The target is an ArsR/SmtB family metalloregulator transcription factor from Nisaea.

Target sequence: MPALPIARMEEKAAEVADFLMAAANRNRLMVLCHLAEAGELTVNELAGLVRLSQPALSQHLARMAEEGLITARADGRRRFYALSQGPVSDLLAVLQKHFCPPDDTRAAAE

Starting binder: SLEDDLIEFLKNYFLPEELEFIRELFKEFLKENPDMFSPESAVKTFAKFMKKLVEKPKELRKNQ

Predicted complex (target, then binder):
Amino acid sequence: MPALPIARMEEKAAEVADFLMAAANRNRLMVLCHLAEAGELTVNELAGLVRLSQPALSQHLARMAEEGLITARADGRRRFYALSQGPVSDLLAVLQKHFCPPDDTRAAAE
Amino acid sequence: SLEDDLIEFLKNYFLPEELEFIRELFKEFLKENPDMFSPESAVKTFAKFMKKLVEKPKELRKNQ
């Protein structure tokens, strides 16, 4: 095998590992899926969808934003969350391809 | 396959020759860590693999 730059791979792997660890949670994956469907949602709307209290959900959202999975924007007294541009949507597409049929039964359509 | 698509996901982070190496390591890793039967377990297993890459791949030095 040719010698590979192990240090470079370790640095890039750390970036990916942090991203994946942030997403490696059922509630967080559900949040990500709902944001993919809706575009943007408030914490109150998300709390109803994922069946968590607003304080518990807010802790997840803060961590997810810190890790770059989602973005937040303020609009008056409300805060809206959306998927970050970049790798999170690619990851969700892979998961959808293998765990959700293409007919998209996750939407309220039956 | 899920394995192949997860490696393809990594192309934004790694060079092609690095991806070939990572692909072989992932195949070996999955023999010990086969649970990718749900979205959560797939992400957890993939995260575990990436952490192993951070911790220096012992598979490169198994014949000491």
């Amino acid at each position: 095998m040719p010698a590979l730059p192990i240090a470079r791979m370790e640095e890039k792997a750390a970036e990916v590992a942090d991203f994946l660890m942030a997403a490696a949670n059922r509630n967080r994956l559900m949040v990500l899926c709902h944001l993919a469907e809706a575009g943007e949602l408030t914490v109150n709307e998300l709390a109803g969808l994922v069946r968590l209290s607003q304080p518990a959900l807010s802790q997840h959202l803060a961590r997810m934003a810190e890790e770059g999975l989602i973005t937040a924007r303020a609009d008056g007294r409300r805060r809206f969350y959306a998927l970050s541009q970049g790798p999170v949507s690619d990851l969700l597409a892979v998961l959808q391809k293998h765990f959700c049929p293409p007919d998209d039964t996750r939407a309220a359509a039956e | 396959s899920l394995e192949d698509d997860l490696i393809e996901f990594l192309k934004n982070y790694f060079l092609p020759e690095e991806l070939e190496f990572i692909r072989e390591l992932f195949k070996e890793f999955l023999k010990e860590n086969p649970d990718m039967f749900s979205p959560e377990s797939a992400v957890k297993t993939f995260a575990k693999f990436m952490k192993k890459l951070v911790e220096k791949p012992k598979e490169l030095r198994k014949n000491q």

All structures and outcomes described here were computed from models of the binding interface, and none was measured.

## Glu17→Asp

In the binder's second helix, Glu17 only grazed target Leu4. Shortening it to Asp was expected to leave affinity unchanged, so the starting design remained the parent, the best design so far. Asp17 had no consistent partner, suggesting that the original contact contributed little.

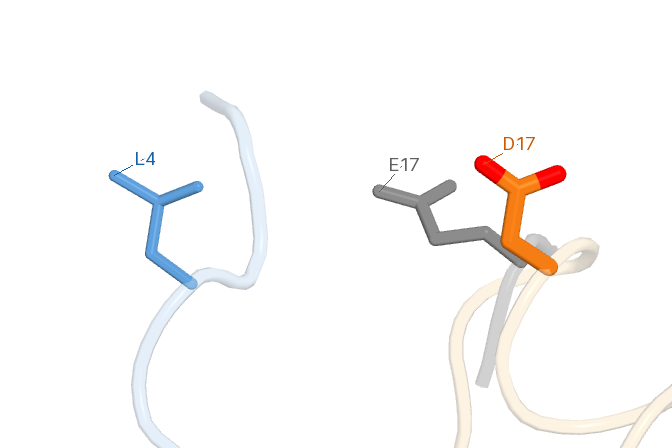
Glu17→Asp near target Leu4, with the old side chain gray, the new one orange and target residues blue. Only one of the repeated predictions is pictured each time, with dashes for its possible hydrogen bonds; the text counts only contacts that most of the models share.

## Lys51→Tyr

Lys51, in the binder's third helix, rested against target Met21. The Tyr variant was predicted to be about as stable as the parent complex and was set aside. The ring reached target Ala17 as well as Met21 and hydrogen-bonded to Asp18, but binder Met50 lost target Leu20, possibly offsetting those gains.

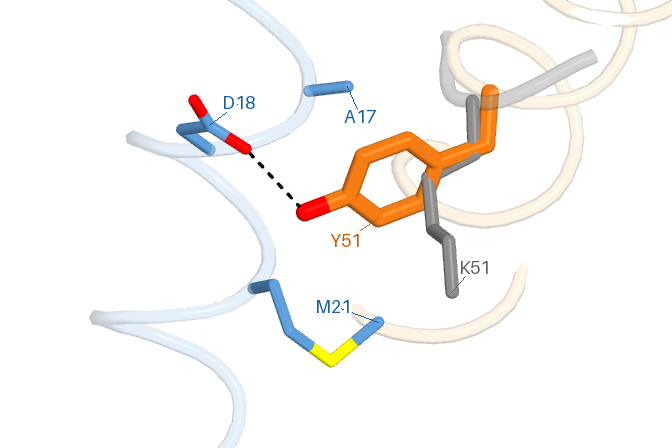
Lys51→Tyr with target Ala17, Asp18 and Met21.

## Ala42→Ile

Near the start of the third helix, binder Ala42 touched target Phe99. No appreciable change in affinity was expected from Ile, and the parent stood. The larger side chain added target Leu95, so this spot apparently had room for hydrophobic bulk without rewarding it.

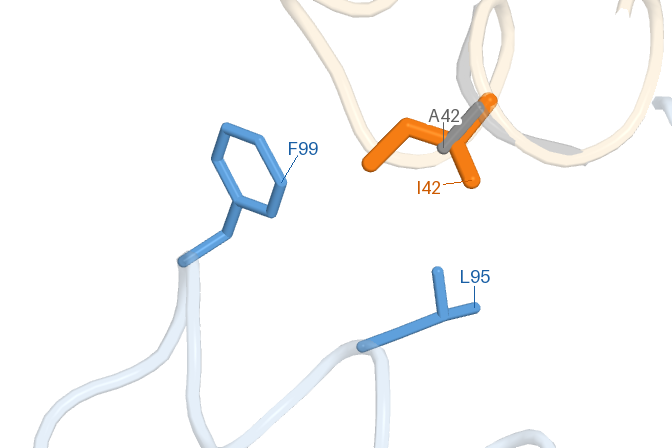
Ala42→Ile beside target Leu95 and Phe99.

## Val54→Leu

Farther along that helix, binder Val54 covered target Ala13 and Ala14. Leu was predicted to leave stability much as it was and was not kept. It retained both alanines and reached target Glu10; Val probably covered this shallow surface adequately already.

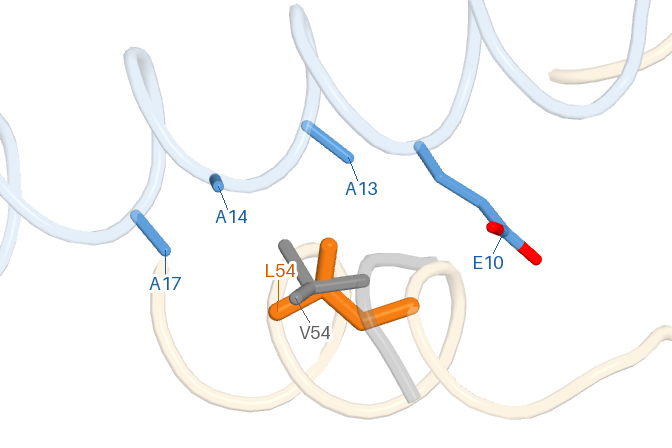
Val54→Leu facing target Glu10, Ala13, Ala14 and Ala17.

## Val43→Leu

Binder Val43, also in the third helix, sat among target Leu20, Ala23, Ala24, Leu29 and Leu95. Leu was expected to enhance affinity, and this variant became the parent. It exchanged target Leu20 for Leu91 while holding the others, so the longer side chain likely filled the hydrophobic pocket better. Binder Asn12 also gained a hydrogen bond to target Asp90, though that bond had appeared in two neutral variants too.

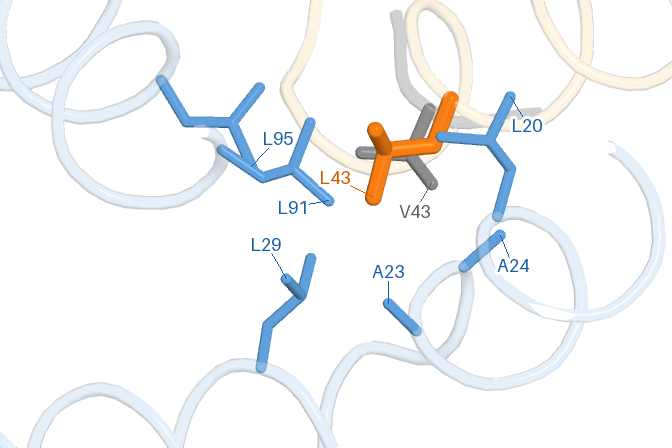
Val43→Leu among target Leu20, Ala23, Ala24, Leu29, Leu91 and Leu95.

## Tyr13→Phe

At the end of the binder's first helix, Tyr13 lay against target Glu15, Val16 and Pro87. Removing its hydroxyl had essentially no effect on predicted stability, and Tyr stayed. Phe kept the same three partners, suggesting that the ring did the useful work.

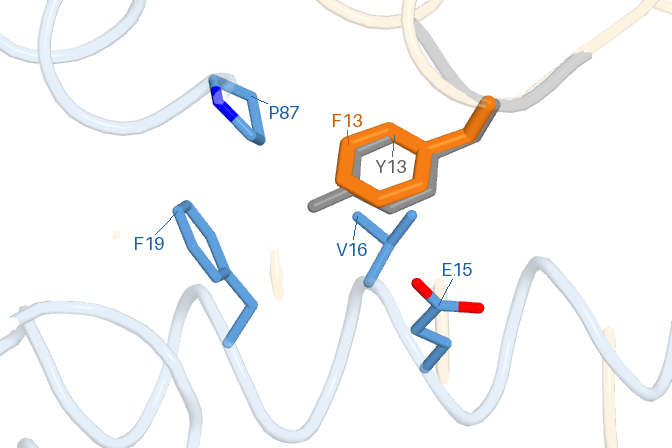
Tyr13→Phe with target Glu15, Val16, Phe19 and Pro87.

## Pro57→Leu

Binder Pro57, late in the third helix, contacted target Ile6 and Glu10. Replacing it with Leu was predicted to stabilize the complex, and the edit joined Leu43 in the parent. Leu57 added target Met9, while binder Arg61 gained contact with target Ala7 and a salt bridge to Glu10. Proline lacks the backbone NH needed for helical hydrogen bonding, so Leu may have both steadied the helix and extended its hydrophobic face.

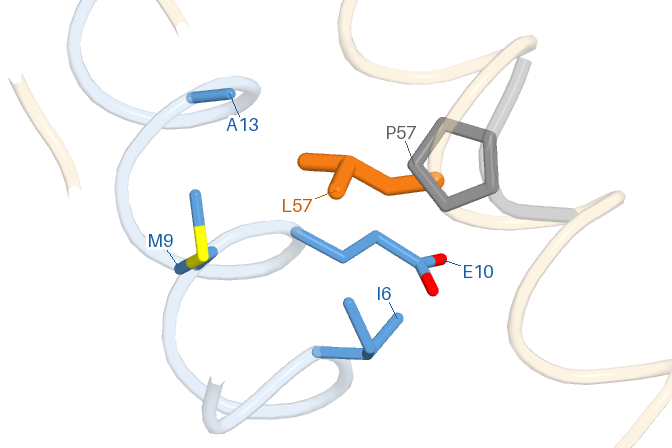
Pro57→Leu against target Ile6, Met9, Glu10 and Ala13.

## Ala42→Glu

This edit put a charge where binder Ala42 met target Phe99. It was expected to reduce affinity and was dropped. Glu42 found no lasting partner, and binder Phe9 lost target Phe19 and Pro87. Since Ile had been tolerated, a carboxylate beside a nonpolar surface was a likelier problem than size.

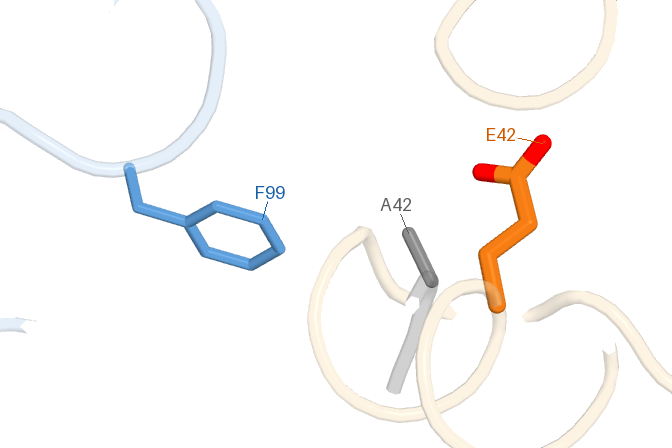
Ala42→Glu near target Phe99.

## Phe46→Ile

Midway along the third helix, binder Phe46 leaned on target Leu20. Predicted stability held level with Ile, leaving the parent in place. Ile46 still touched Leu20, so this contact seemed to work with either an aromatic or an aliphatic side chain.

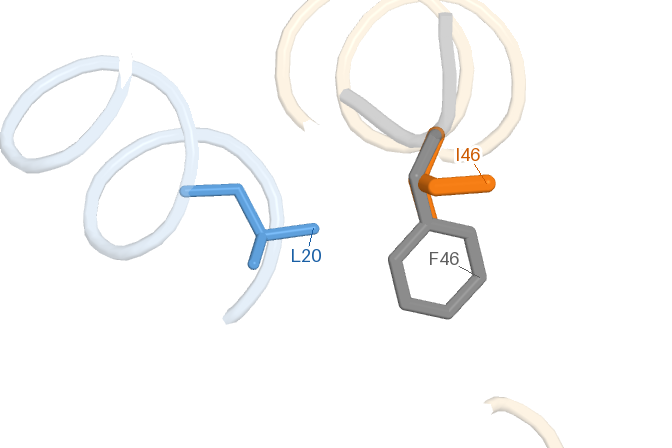
Phe46→Ile against target Leu20.

## Lys44→Tyr

Binder Lys44, next to Leu43, touched target Ala24. The Tyr variant was expected to bind about as well as the parent and went no further. Its ring met target Met21 instead, apparently trading one modest contact for another.

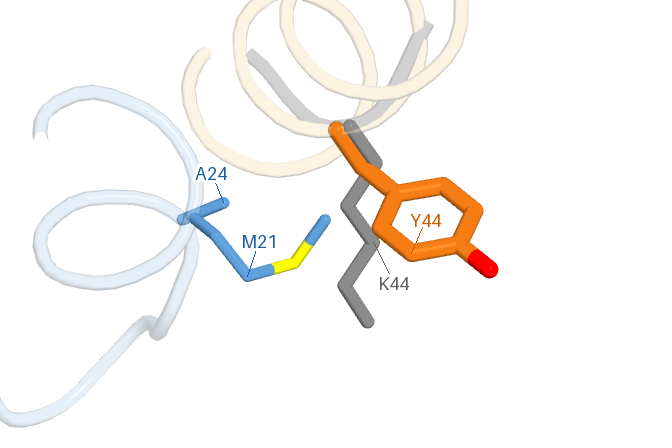
Lys44→Tyr near target Met21 and Ala24.

## Glu40→Lys

Early in the third helix, binder Glu40 contacted target Asn25 in the parent and had touched Arg26 in the starting design. Reversing its charge was predicted to destabilize the complex greatly, so Glu stayed. Lys40 made no steady contact, and binder Leu43 lost target Leu95. Repulsion from Arg26 was a plausible cause, although the parent showed no salt bridge there and the contacts alone did not explain so large an effect.

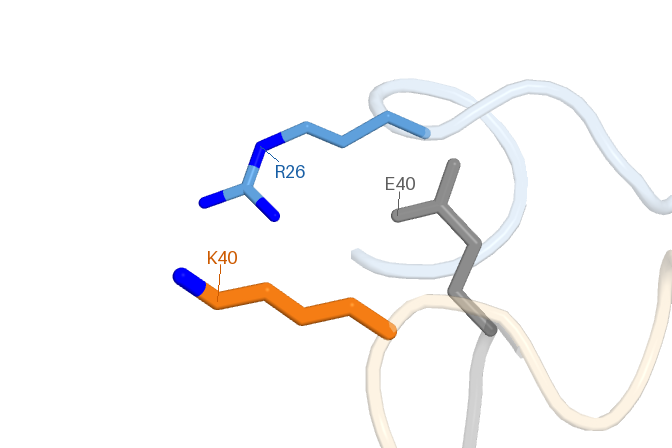
Glu40→Lys near target Arg26, with the old binder superimposed on the new pose.

## Leu60→Glu

Toward the binder's C-terminus, Leu60 lay against target Ile6. Glu was expected neither to enhance nor to reduce affinity, and was not adopted. It still touched Ile6, perhaps through its methylene groups, leaving the charge free to face solvent.

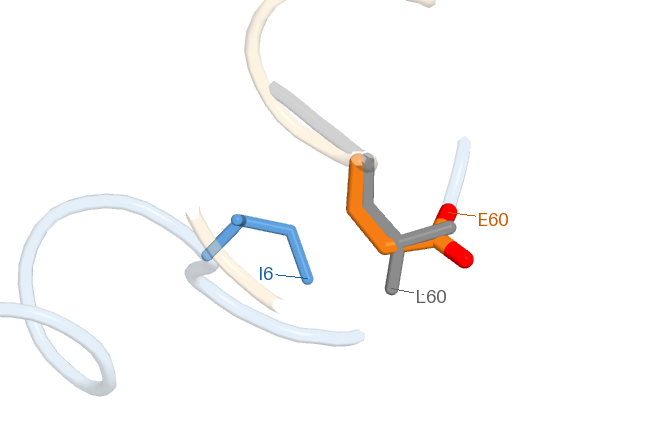
Leu60→Glu beside target Ile6.

## Lys58→Gln

Binder Lys58, late in the third helix, rested on target Glu10. With Gln, the complex was predicted to be about equally stable, and the parent was retained. Gln58 kept the contact and added a hydrogen bond to Glu10, suggesting that a neutral polar group could stand in for the positive charge.

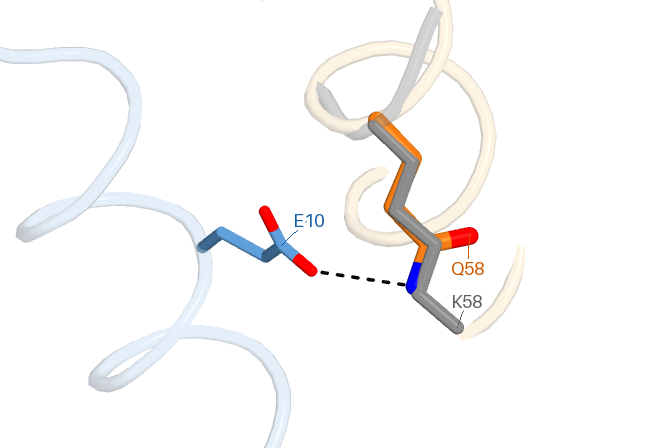
Lys58→Gln with target Glu10.

## Ala47→Lys

In the middle of the third helix, binder Ala47 fitted against target Leu20 and Met21. A large reduction in affinity was expected with Lys, which was discarded. Lys47 kept both partners and added target Ala24, but binder Leu2 and Leu10 lost target Phe99 and Val16, respectively. A long, charged side chain at this close approach probably disturbed how the whole binder sat.

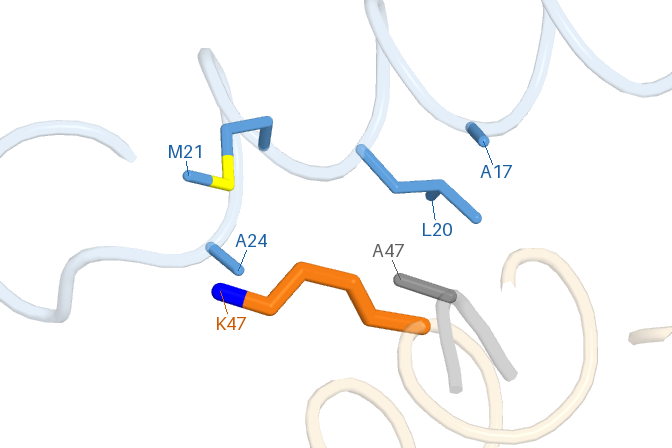
Ala47→Lys among target Ala17, Leu20, Met21 and Ala24.

## Ala47→Asp

Here the same binder alanine, facing target Leu20 and Met21, became a short acid. The variant was predicted to destabilize the complex severely and was not carried forward. Asp47 retained only Leu20. With both charges faring poorly, the likely cost was burying a charged group in a tight, nonpolar space.

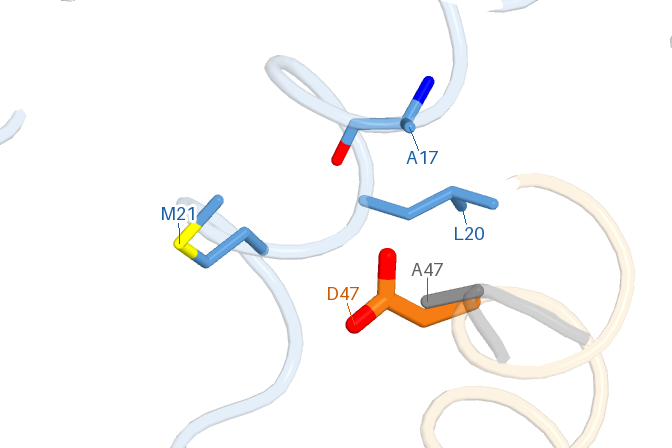
Ala47→Asp facing target Ala17, Leu20 and Met21.

## Leu60→Ser

This edit shrank binder Leu60, the neighbor of target Ile6, to a small polar residue. Expected affinity hardly moved, and Leu remained. Ser60 only brushed Ile6, implying that this contact was largely dispensable.

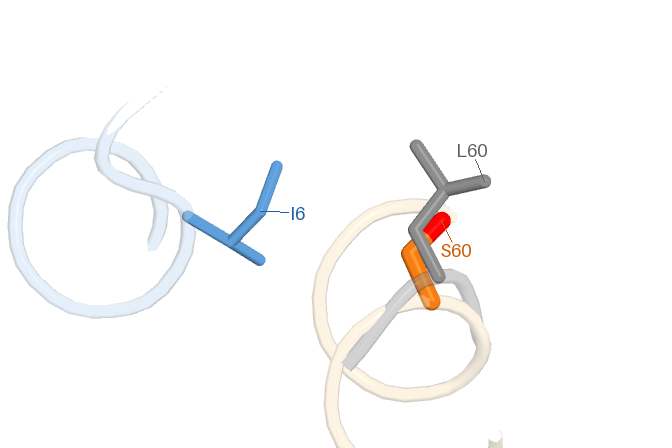
Leu60→Ser near target Ile6.

## Leu60→Tyr

An aromatic ring replaced binder Leu60 opposite target Ile6. The predicted stability matched the parent's closely, so the edit was not kept. Tyr60 maintained the contact; tolerance of acidic, small and aromatic residues pointed to an exposed position at the interface rim.

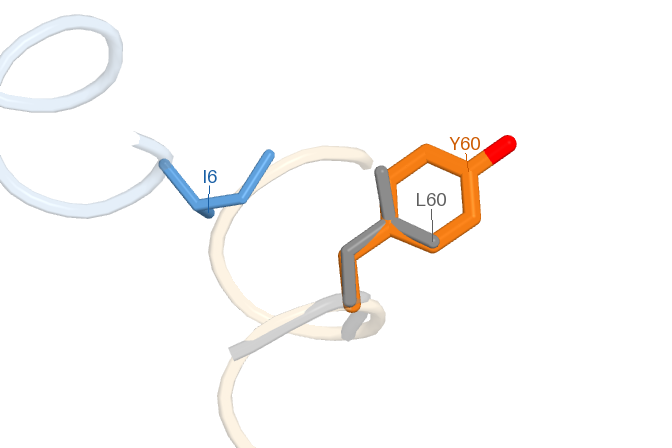
Leu60→Tyr against target Ile6.

## Tyr13→Arg

Binder Tyr13, whose ring spanned target Glu15, Val16 and Pro87, was changed to Arg. This was expected to reduce affinity sharply, and the parent stood. Arg13 formed a salt bridge with Glu15 and kept Val16 but lost Pro87, while binder Phe9 lost target Phe19 and Pro87. Given that Phe had been tolerated, the ring likely supported a hydrophobic cluster that the salt bridge could not replace.

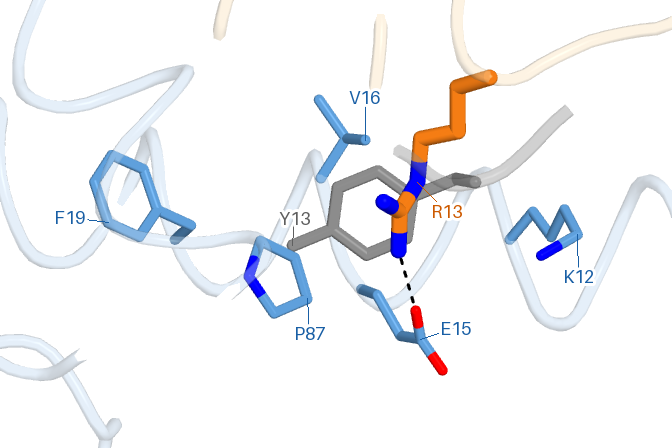
Tyr13→Arg with target Lys12, Glu15, Val16, Phe19 and Pro87.

## What the predictions favor

The best design carried Val43→Leu + Pro57→Leu. Its interface was modelled with confidence, and it was predicted to form a far more stable complex than the starting design.

Final binder: SLEDDLIEFLKNYFLPEELEFIRELFKEFLKENPDMFSPESALKTFAKFMKKLVEKLKELRKNQ

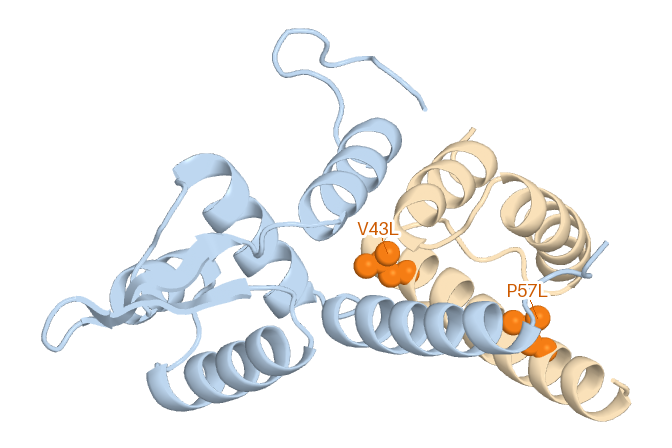
The final complex, with the target pale blue, the binder pale orange and the side chains changed from the start shown as orange spheres.

The predictions favored a hydrophobic face along the binder's third helix: Leu43 in the pocket lined by target Leu29, Leu91 and Leu95, a small Ala47 against target Leu20 and Met21, and Leu57 over target Ile6 and Met9. On the first helix, they favored Tyr or Phe at position 13, near target Val16 and Pro87. Binder Phe9 and the salt bridges from Asp5, Glu18 and Arg61 to target Lys97, Arg8 and Glu10 also formed part of the interface, but were never edited.

Binder positions 42, 46 and 54 accepted other nonpolar side chains, while 17, 44, 51, 58 and especially 60 tolerated the edits tried. Extra contacts alone did not guarantee a predicted gain. The choices to avoid were Pro at 57, Glu at 42 and, above all, either charge at 47, Arg at 13 and Lys in place of Glu40.